Edits to a minibinder against sex-regulated protein janus-B

The target was sex-regulated protein janus-B from the repleta group of fruit flies, or possibly one domain of it. Its site combined an exposed helix and a nearby loop, where nonpolar side chains lay among charged ones.

Target sequence: MKYPQVILPLRNTLNRYCLRNYATTKRTVQNLKNYPQVKLGDGKLLYLLISIYMHGETLFSRTVVQGGRAKKHPYLYAEIREELEELGLCSKVLGGGMMNINAKSQEMTIDGKCNTFGRADHHLTKEILLGTPEYKNFKITVGK

Starting binder, 73 residues: GEKTVSFNLDDDDDPAEKLLRLAEIIRNADRVTEKSREYLERLLDILEEEIKEEGYEVKGVEDLRERLRSIPQ

The two are predicted to dock like this:
């Protein structure tokens, strides 16, 4: 069954019932849905495991894996946060680590931690990566 | 006075957009008929499952259910 179309008899006063500008909300939901769940490079990099969601709305979120060659995890996060804010998105860092990715051999290691944001759940990161077309065939080793 | 709100779900709309619209209605409703309450509870169940199937983590839907249960008739 698809969603039924419903007309609901709800009691409300117009003064208390403010319709959101759902055109803006629709765009922000699309930005959240379309934000890359995995963005990595090749070689050695820092990574962050980040929960992203719409500003002011925490009913649902996406967990994304974002890596880069910044010198430290807070610098990597600053770049990611700026991009997210332009899309109307908020975030919470769930932790960080390190990756060593060999795209040629389809192998990677995930280990380490971020001093600022703590250790990411690297097994969750592996699970996310194996669910993507880019990394589903990689041999992924979780270290310390 | 009493107002009614039309709430239509399009099969093509994203489940997250539908949940946000449903949440807005629940958060702003002063009264709800028992038939409408039952309908809204079922919609929350359906949307929560569909959003989880799309890979979202879902929090706060139980708070919406509790709010919906507390809306007077």
């Amino acid at each position: 069954m698809k969603y039924p179309q419903v007309i609901l008899p709800l009691r409300n006063t117009l003064n208390r019932y403010c319709l959101r500008n759902y055109a803006t909300t629709k765009r922000t939901v699309q930005n959240l849905k379309n934000y890359p769940q995995v963005k990595l490079g090749d070689g050695k990099l820092l990574y962050l495991l980040i929960s992203i969601y719409m500003h002011g709305e925490t009913l649902f979120s996406r967990t994304v894996v974002q890596g880069g060659r910044a010198k430290k995890h807070p610098y990597l996060y600053a770049e990611i946060r700026e991009e997210l804010e332009e899309l109307g998105l908020c975030s919470k860092v769930l932790g960080g680590g390190m990756m060593n990715i060999n795209a040629k051999s389809q192998e990677m290691t995930i280990d380490g931690k971020c001093n600022t944001f703590g250790r990411a759940d690297h097994h969750l990161t592996k699970e996310i990566l194996l669910g993507t077309p880019e990394y589903k065939n990689f041999k992924i080793t979780v270290g310390k | 006075g009493e107002k009614t709100v039309s709430f239509n779900l399009d099969d093509d709309d994203d489940p997250a957009e539908k949940l946000l619209r449903l949440a807005e209605i629940i958060r702003n409703a002063d009264r709800v008929t028992e038939k409408s309450r039952e309908y809204l509870e079922r919609l929350l169940d359906i949307l929560e499952e569909e959003i989880k199937e799309e890979g979202y983590e879902v929090k706060g839907v139980e708070d919406l259910r509790e709010r919906l249960r507390s809306i007077p008739q």

All structures were modelled, so every binding effect described here is a prediction and not a measurement.

At the start, the binder's first helix lay against target Lys26, Val29, Met54, Glu57, Leu59 and Phe60, and a later binder loop ran alongside target Leu59 to Thr63. Each trial edited the best binder so far, called the template, and replaced it only if predicted to improve on it.

1. The variant with glutamate 17 to valine was predicted to bind more strongly than the template. In the binder's first helix, Glu17 had rested against target Lys26 and Val29 and formed a salt bridge with Lys26. Valine gave up the bridge but stayed against both, suggesting that a compact nonpolar group suited this spot better than a charge. The edit was carried forward.

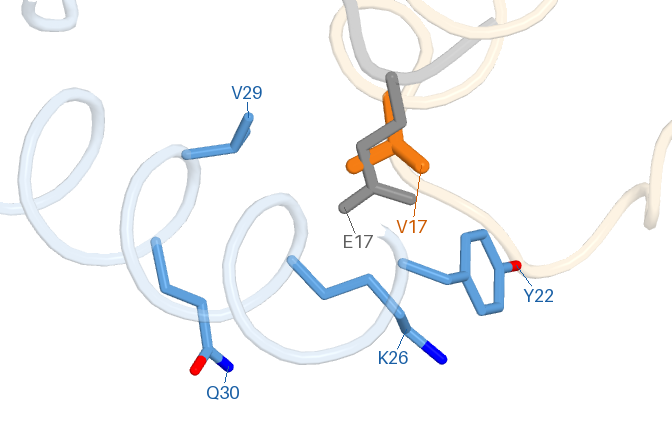
Glutamate 17 to valine near target Lys26 and Val29, with the old side chain gray, the new one orange and target residues blue. Throughout, dashed lines are the polar contacts of just the one model drawn; the text goes by what most predictions agree on, which may be fewer bonds.

2. With asparagine 8 to threonine, lysine 18 to arginine, glutamate 24 to lysine and tyrosine 56 to aspartate, the binder was predicted to be a far looser partner. No reliable pose emerged. The first three positions had made little contact, whereas loop residue Tyr56 had covered target Leu32, Phe60 and Arg62. Placing a small charged group on that largely nonpolar patch was the likeliest cause, though it was not isolated.

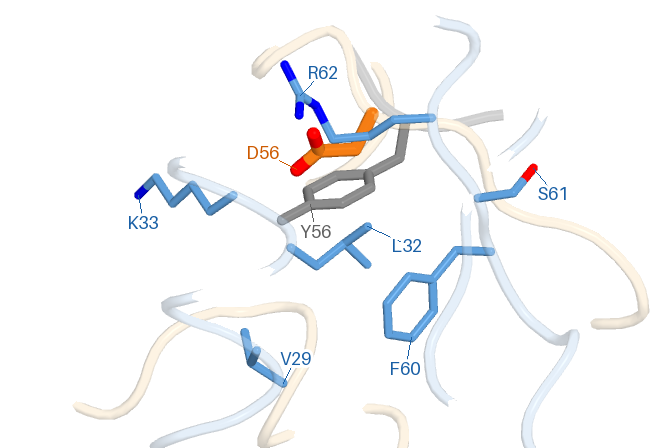
Tyrosine 56 to aspartate, laid onto the earlier pose, near target Leu32, Phe60 and Arg62.

3. Under aspartate 11 to glutamate and valine 17 to glycine, predicted binding was far worse. Binder Glu11 only grazed the target's N-terminus. Gly17 left target Lys26 and hardly reached Val29, and binder Glu54 lost its salt bridge with target Lys33. Glycine removes nonpolar surface and tends to destabilize helices, making it the more probable culprit.

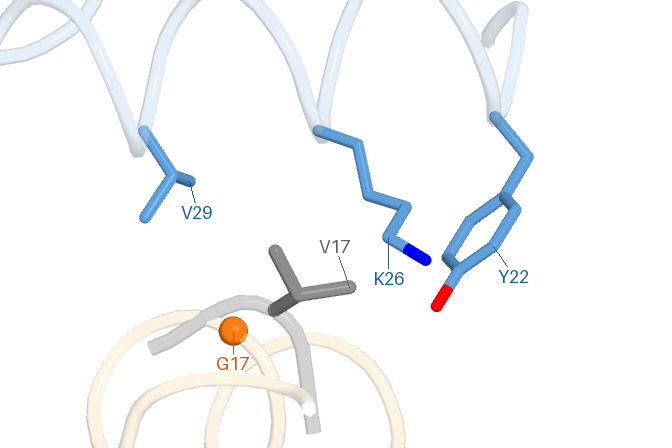
Valine 17 to glycine near target Lys26 and Val29.

4. The variant with isoleucine 25 to leucine, alanine 29 to methionine, arginine 42 to histidine and tyrosine 56 to methionine was predicted to bind about as strongly as the template. Binder Leu25 and Met29 met target Leu8, while position 42 still had no steady partner. Met56 kept target Phe60 and Arg62 and traded Leu32 for Lys33, suggesting that a large nonpolar side chain could stand in for the ring.

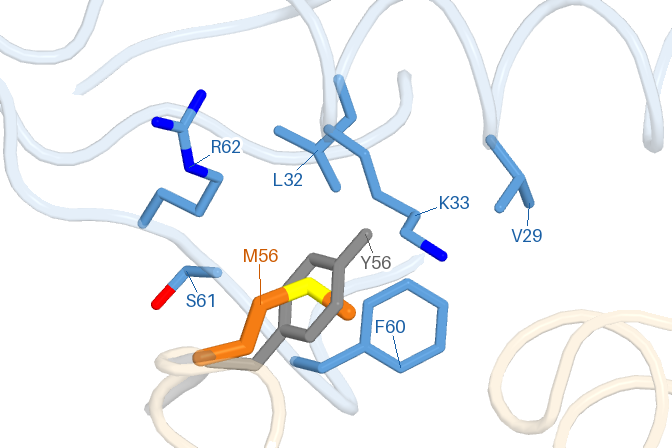
Tyrosine 56 to methionine near target Leu32, Lys33, Phe60 and Arg62.

5. Introducing alanine 16 to glutamine and lysine 59 to proline gave a tighter predicted partner. In the first helix, Gln16 kept alanine's contacts with target Val29 and Phe60 and added a hydrogen bond to Lys33. Pro59 lost a backbone hydrogen bond to target Leu59 but settled against Phe60, and may have stiffened its loop. Either edit could have helped, and both entered the template.

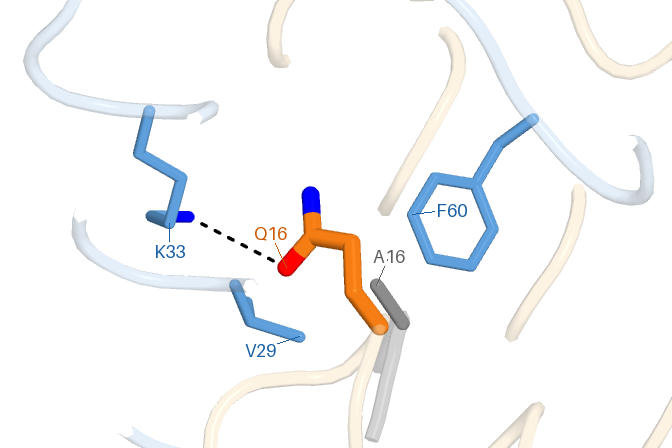
Alanine 16 to glutamine near target Val29, Lys33 and Phe60.

6. Under aspartate 14 to methionine and glycine 60 to leucine, modelled binding was far worse. Met14 touched target Val29, Gln30 and Lys33 but lacked aspartate's salt bridge with Lys33, and binder Gln16 lost its hydrogen bond to that lysine. In the third helix, Leu60 replaced glycine's backbone hydrogen bond to target Thr58 with packing against Thr58 and Leu59. The added nonpolar contact apparently could not repay the lost polar bonds.

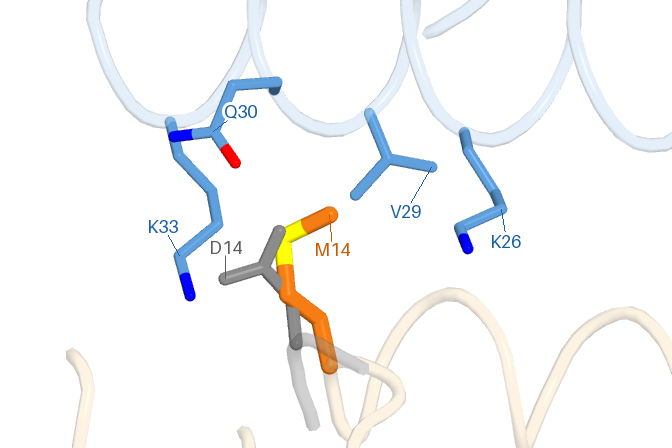
Aspartate 14 to methionine near target Val29, Gln30 and Lys33.

7. The isoleucine 25 to alanine variant was predicted to bind about as strongly as the template. Ile25, in the first helix, had leaned on target Val6, whereas alanine only brushed Leu8 and Leu10. Bulk here appeared dispensable, although new contacts elsewhere, including binder Val5 with target Leu10, may have compensated.

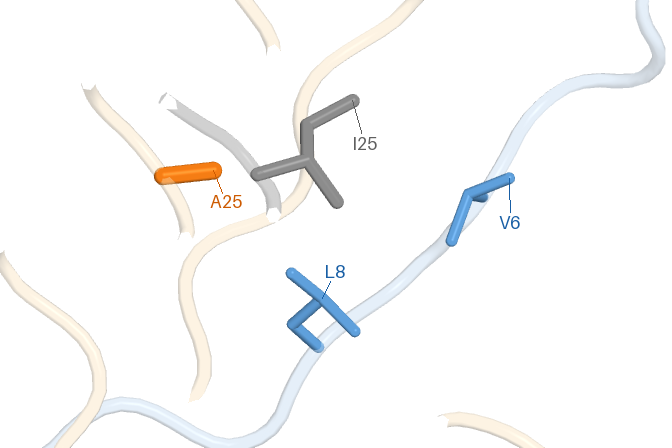
Isoleucine 25 to alanine near target Val6 and Leu8.

8. With glutamate 2 to aspartate and lysine 3 to glutamate, the binder was predicted to be an essentially unchanged partner. At its N-terminus, position 2 still lay against target Ile7, and position 3 kept its backbone hydrogen bond to target Leu8. That bond required no particular side chain, which may explain why the charge reversal was tolerated.

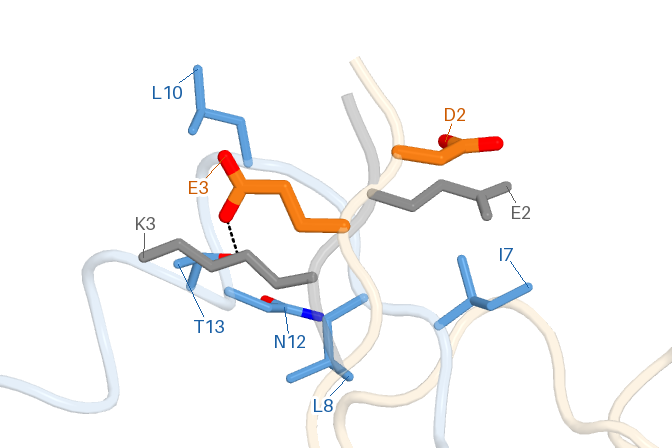
Lysine 3 to glutamate and glutamate 2 to aspartate near target Ile7 and Leu8.

9. Under asparagine 28 to serine, serine 36 to asparagine, tyrosine 39 to glutamate and tyrosine 56 to phenylalanine, predicted binding was better. Ser28 lost faint contacts with target Leu8 and Pro9. In the second helix, Asn36 hydrogen-bonded to the backbone of target Ile7 instead of Gln5 and touched Leu8, while position 39 moved from target Tyr3 and Pro4 to Val6. Phe56 kept target Leu32, Phe60, Ser61 and Arg62 and added Lys33, so the hydroxyl seemed unnecessary. No edit could be credited alone, and all four were carried forward.

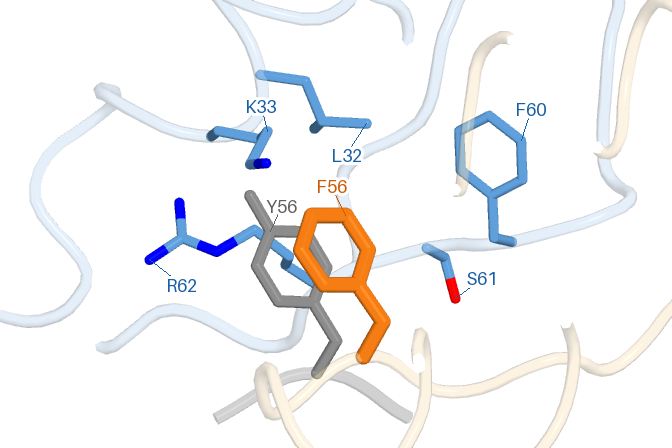
Tyrosine 56 to phenylalanine near target Leu32, Lys33, Phe60 and Arg62.

10. The variant with lysine 3 to isoleucine, valine 5 to arginine, aspartate 10 to asparagine and isoleucine 46 to glutamate was predicted to bind about as strongly as the template. The pose shifted. Binder positions 3 and 5 lost their backbone pairing with target Leu10 and Leu8, and positions 10 and 46 left the stretch from target Met1 to Pro4. The contacts did not explain why such losses cost so little.

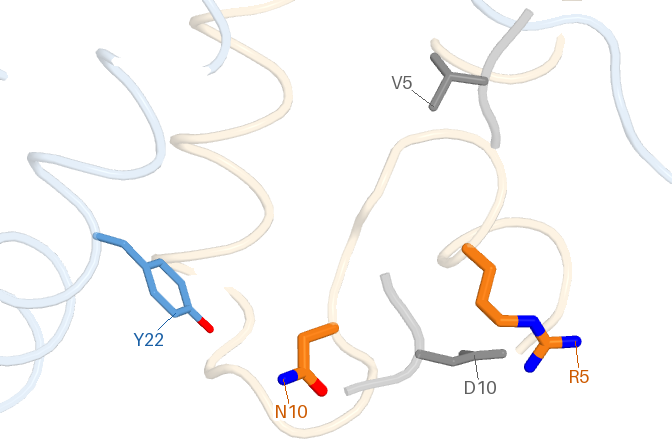
Valine 5 to arginine and aspartate 10 to asparagine, with the old binder laid onto the new pose and target Tyr22 drawn.

11. Introducing phenylalanine 7 to leucine and isoleucine 25 to alanine left the binder a comparable partner in the prediction. In the binder's strand, Leu7 kept its packing and backbone hydrogen bond with target Val6. Both edits reduced contact with target Leu8, but binder Leu40 now reached it, perhaps making up the difference.

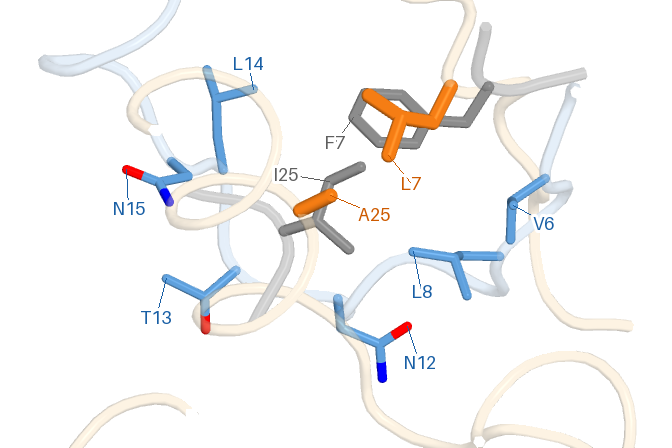
Phenylalanine 7 to leucine and isoleucine 25 to alanine near target Val6 and Leu8.

12. Under threonine 4 to glutamine, glutamate 24 to aspartate, glutamate 57 to methionine and valine 58 to threonine, predicted binding was largely unaffected. Gln4 kept target Ile7 but lost Leu8, and Asp24 exchanged target Leu19 for a salt bridge with Arg20 and a hydrogen bond to Tyr22. Position 58 remained marginal. Met57 lost hydrogen bonding to target Thr63 but preserved the backbone bond to Ser61, possibly the more important link.

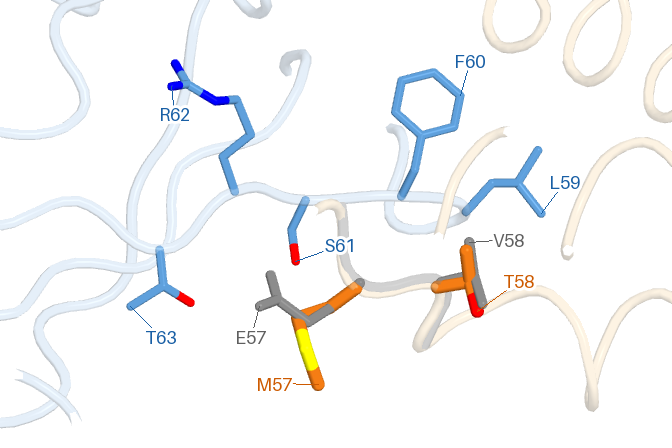
Glutamate 57 to methionine and valine 58 to threonine near target Phe60, Ser61 and Thr63.

13. The variant with phenylalanine 7 to leucine, leucine 19 to glutamine, arginine 27 to lysine and proline 59 to valine was predicted to bind less strongly than the template. Leu7 behaved as in trial 11. Binder Gln19 and Val59 both lost target Phe60, although Val59 restored a backbone hydrogen bond to target Leu59. Lys27 lacked arginine's salt bridge with target Glu57. Uncovering Phe60 and losing that bridge were both plausible causes.

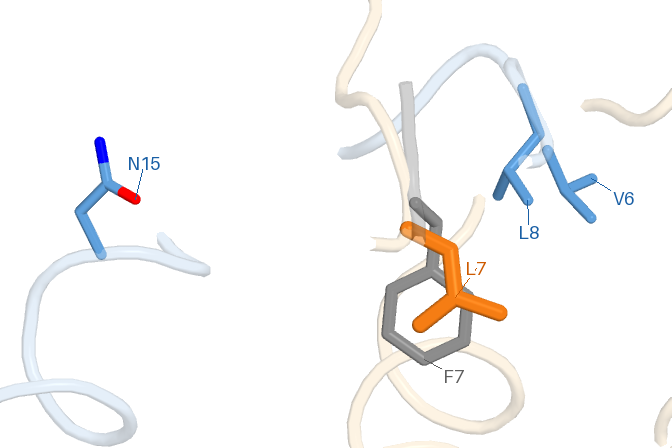
Phenylalanine 7 to leucine near target Val6 and Leu8.

14. With serine 6 to isoleucine, the binder was predicted to be about as tight a partner as before. This strand position lost its hydrogen bond to target Gln5 but stayed against it. The bond probably contributed little, as is common when water can take its place.

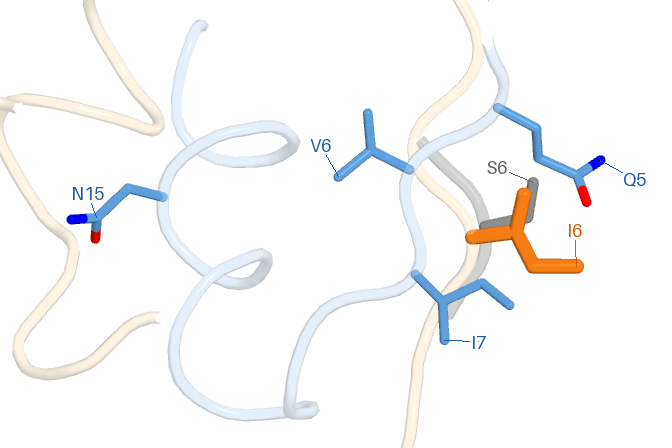
Serine 6 to isoleucine near target Gln5.

15. Under valine 5 to threonine, glutamine 16 to tryptophan, alanine 29 to serine and glutamate 57 to threonine, modelled binding was worse. Thr5 kept valine's contacts, and Ser29 gained a hydrogen bond to target Asn12. Trp16 reached target Leu32 while binder Phe56 lost it, suggesting competition for space. Thr57 lost hydrogen bonding to target Thr63 and also to Ser61, which methionine had retained. Crowding or the detached loop could have been responsible.

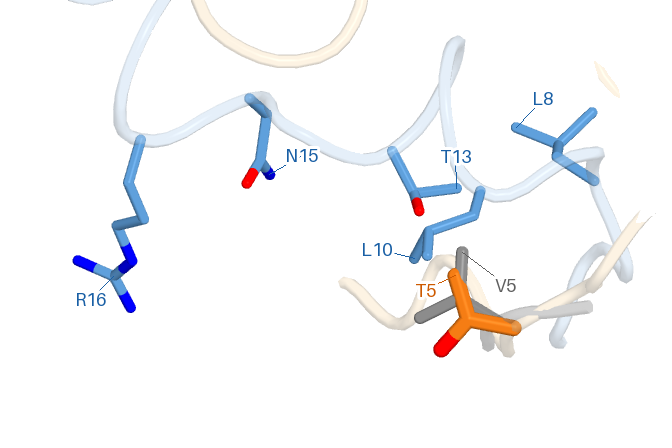
Valine 5 to threonine near target Leu8, Leu10 and Thr13.

16. The variant with only phenylalanine 7 to leucine was predicted to bind about as strongly as the template. Leu7 lost packing against target Val6 and Leu8 but kept the backbone hydrogen bond to Val6, while binder Asn36 and Leu40 picked up those partners. The ring thus seemed dispensable, pointing to the other edits as the source of the decline in trial 13.

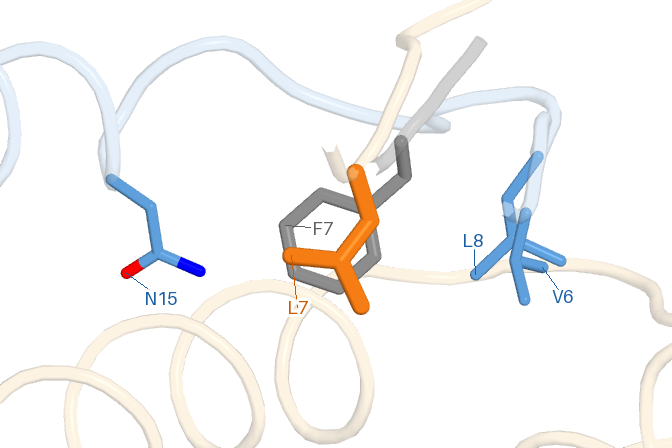
Phenylalanine 7 to leucine, as a single edit, near target Val6 and Leu8.

17. Introducing arginine 21 to glutamate and glutamate 54 to arginine gave a looser predicted partner. Position 21 stayed against target Leu19. In the second helix, Glu54 had formed a salt bridge with target Lys33, and arginine instead placed a positive charge beside it. Repulsion was the likely explanation, although the edits were not separated.

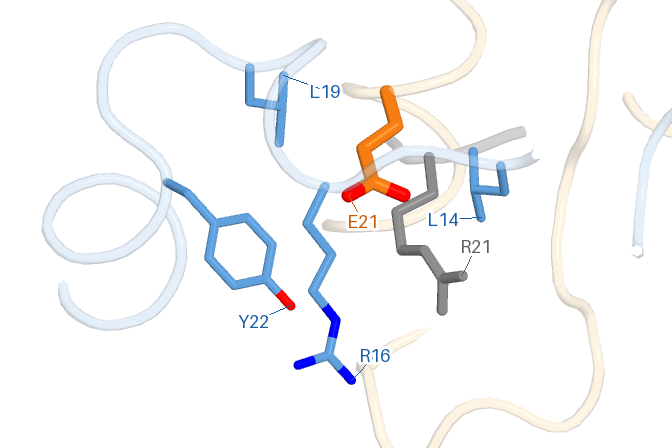
Arginine 21 to glutamate near target Leu19 and Tyr22.

18. Under leucine 20 to phenylalanine and leucine 43 to methionine, predicted binding was worse. Leu20, in the first helix, had nestled among target Leu19, Met54, Glu57 and Phe60. The ring kept only Glu57 and moved to Thr25, suggesting a poor fit in that hollow. Met43, in the second helix, lost target Tyr3 and only skimmed Pro4 and Val6, which may also have contributed.

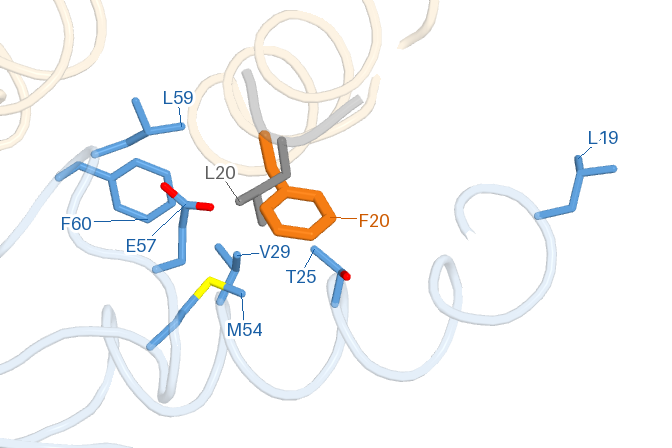
Leucine 20 to phenylalanine near target Leu19, Thr25, Met54, Glu57 and Phe60.

19. The valine 5 to phenylalanine variant was predicted to bind about as strongly as the template. This strand position kept its backbone hydrogen bond to target Leu8 and its contact with Leu10, while exchanging Thr13 for packing on Leu8 and Pro9. The surface seemed open enough to accept a ring without rewarding it.

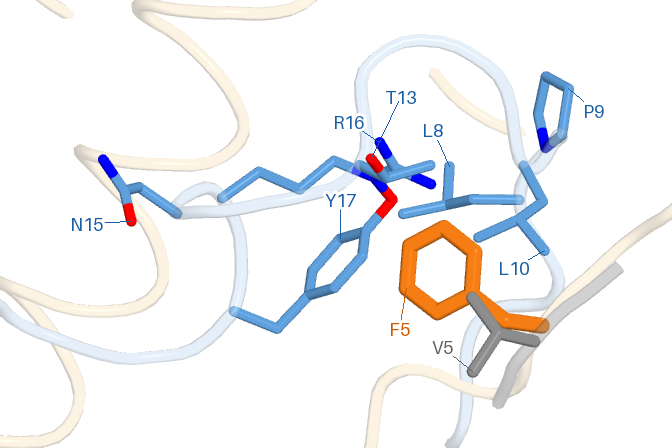
Valine 5 to phenylalanine near target Leu8, Pro9, Leu10 and Thr13.

The best design overall was the template from trial 9, which combined the edits of trials 1, 5 and 9. It had a confidently modelled interface and was predicted to bind far better than the starting binder.

Final binder: GEKTVSFNLDDDDDPQVKLLRLAEIIRSADRVTEKNREELERLLDILEEEIKEEGFEVPGVEDLRERLRSIPQ

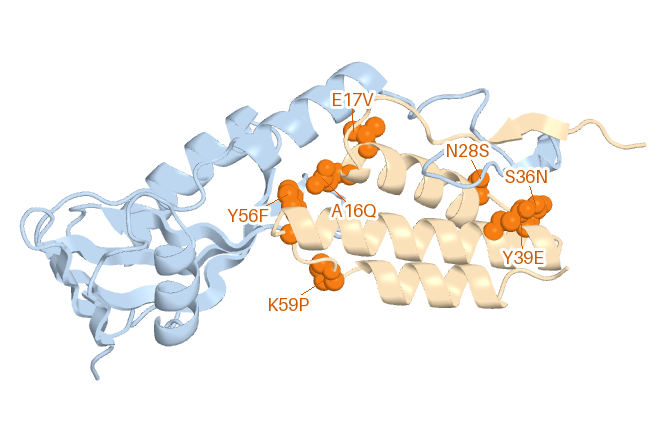
The final complex, with the target pale blue, the binder pale orange and side chains that differ from the start as orange spheres.

The predictions favored nonpolar cover for target Val29, Leu32, Met54, Leu59 and Phe60. The binder supplied it with a compact valine at position 17, leucines at 19 and 20, proline at 59 and a large hydrophobic residue at 56, phenylalanine in the best design. Around this core, they favored acidic residues at binder positions 14 and 54 and glutamine at 16, all facing target Lys33, and arginine at 27 facing target Glu57. Backbone hydrogen bonds from binder positions 57 and 60 to the target loop also appeared worth preserving. The binder's strand paired with the target's N-terminal segment, but side chains at positions 5 to 7, like that at 25, tolerated substitution.

The changes to avoid, all inferred from combined edits, were glycine at 17, aspartate at 56, a positive charge at 54, large rings at 16 or 20, glutamine at 19, threonine at 57, and hydrophobic replacements for binder Asp14 or Gly60.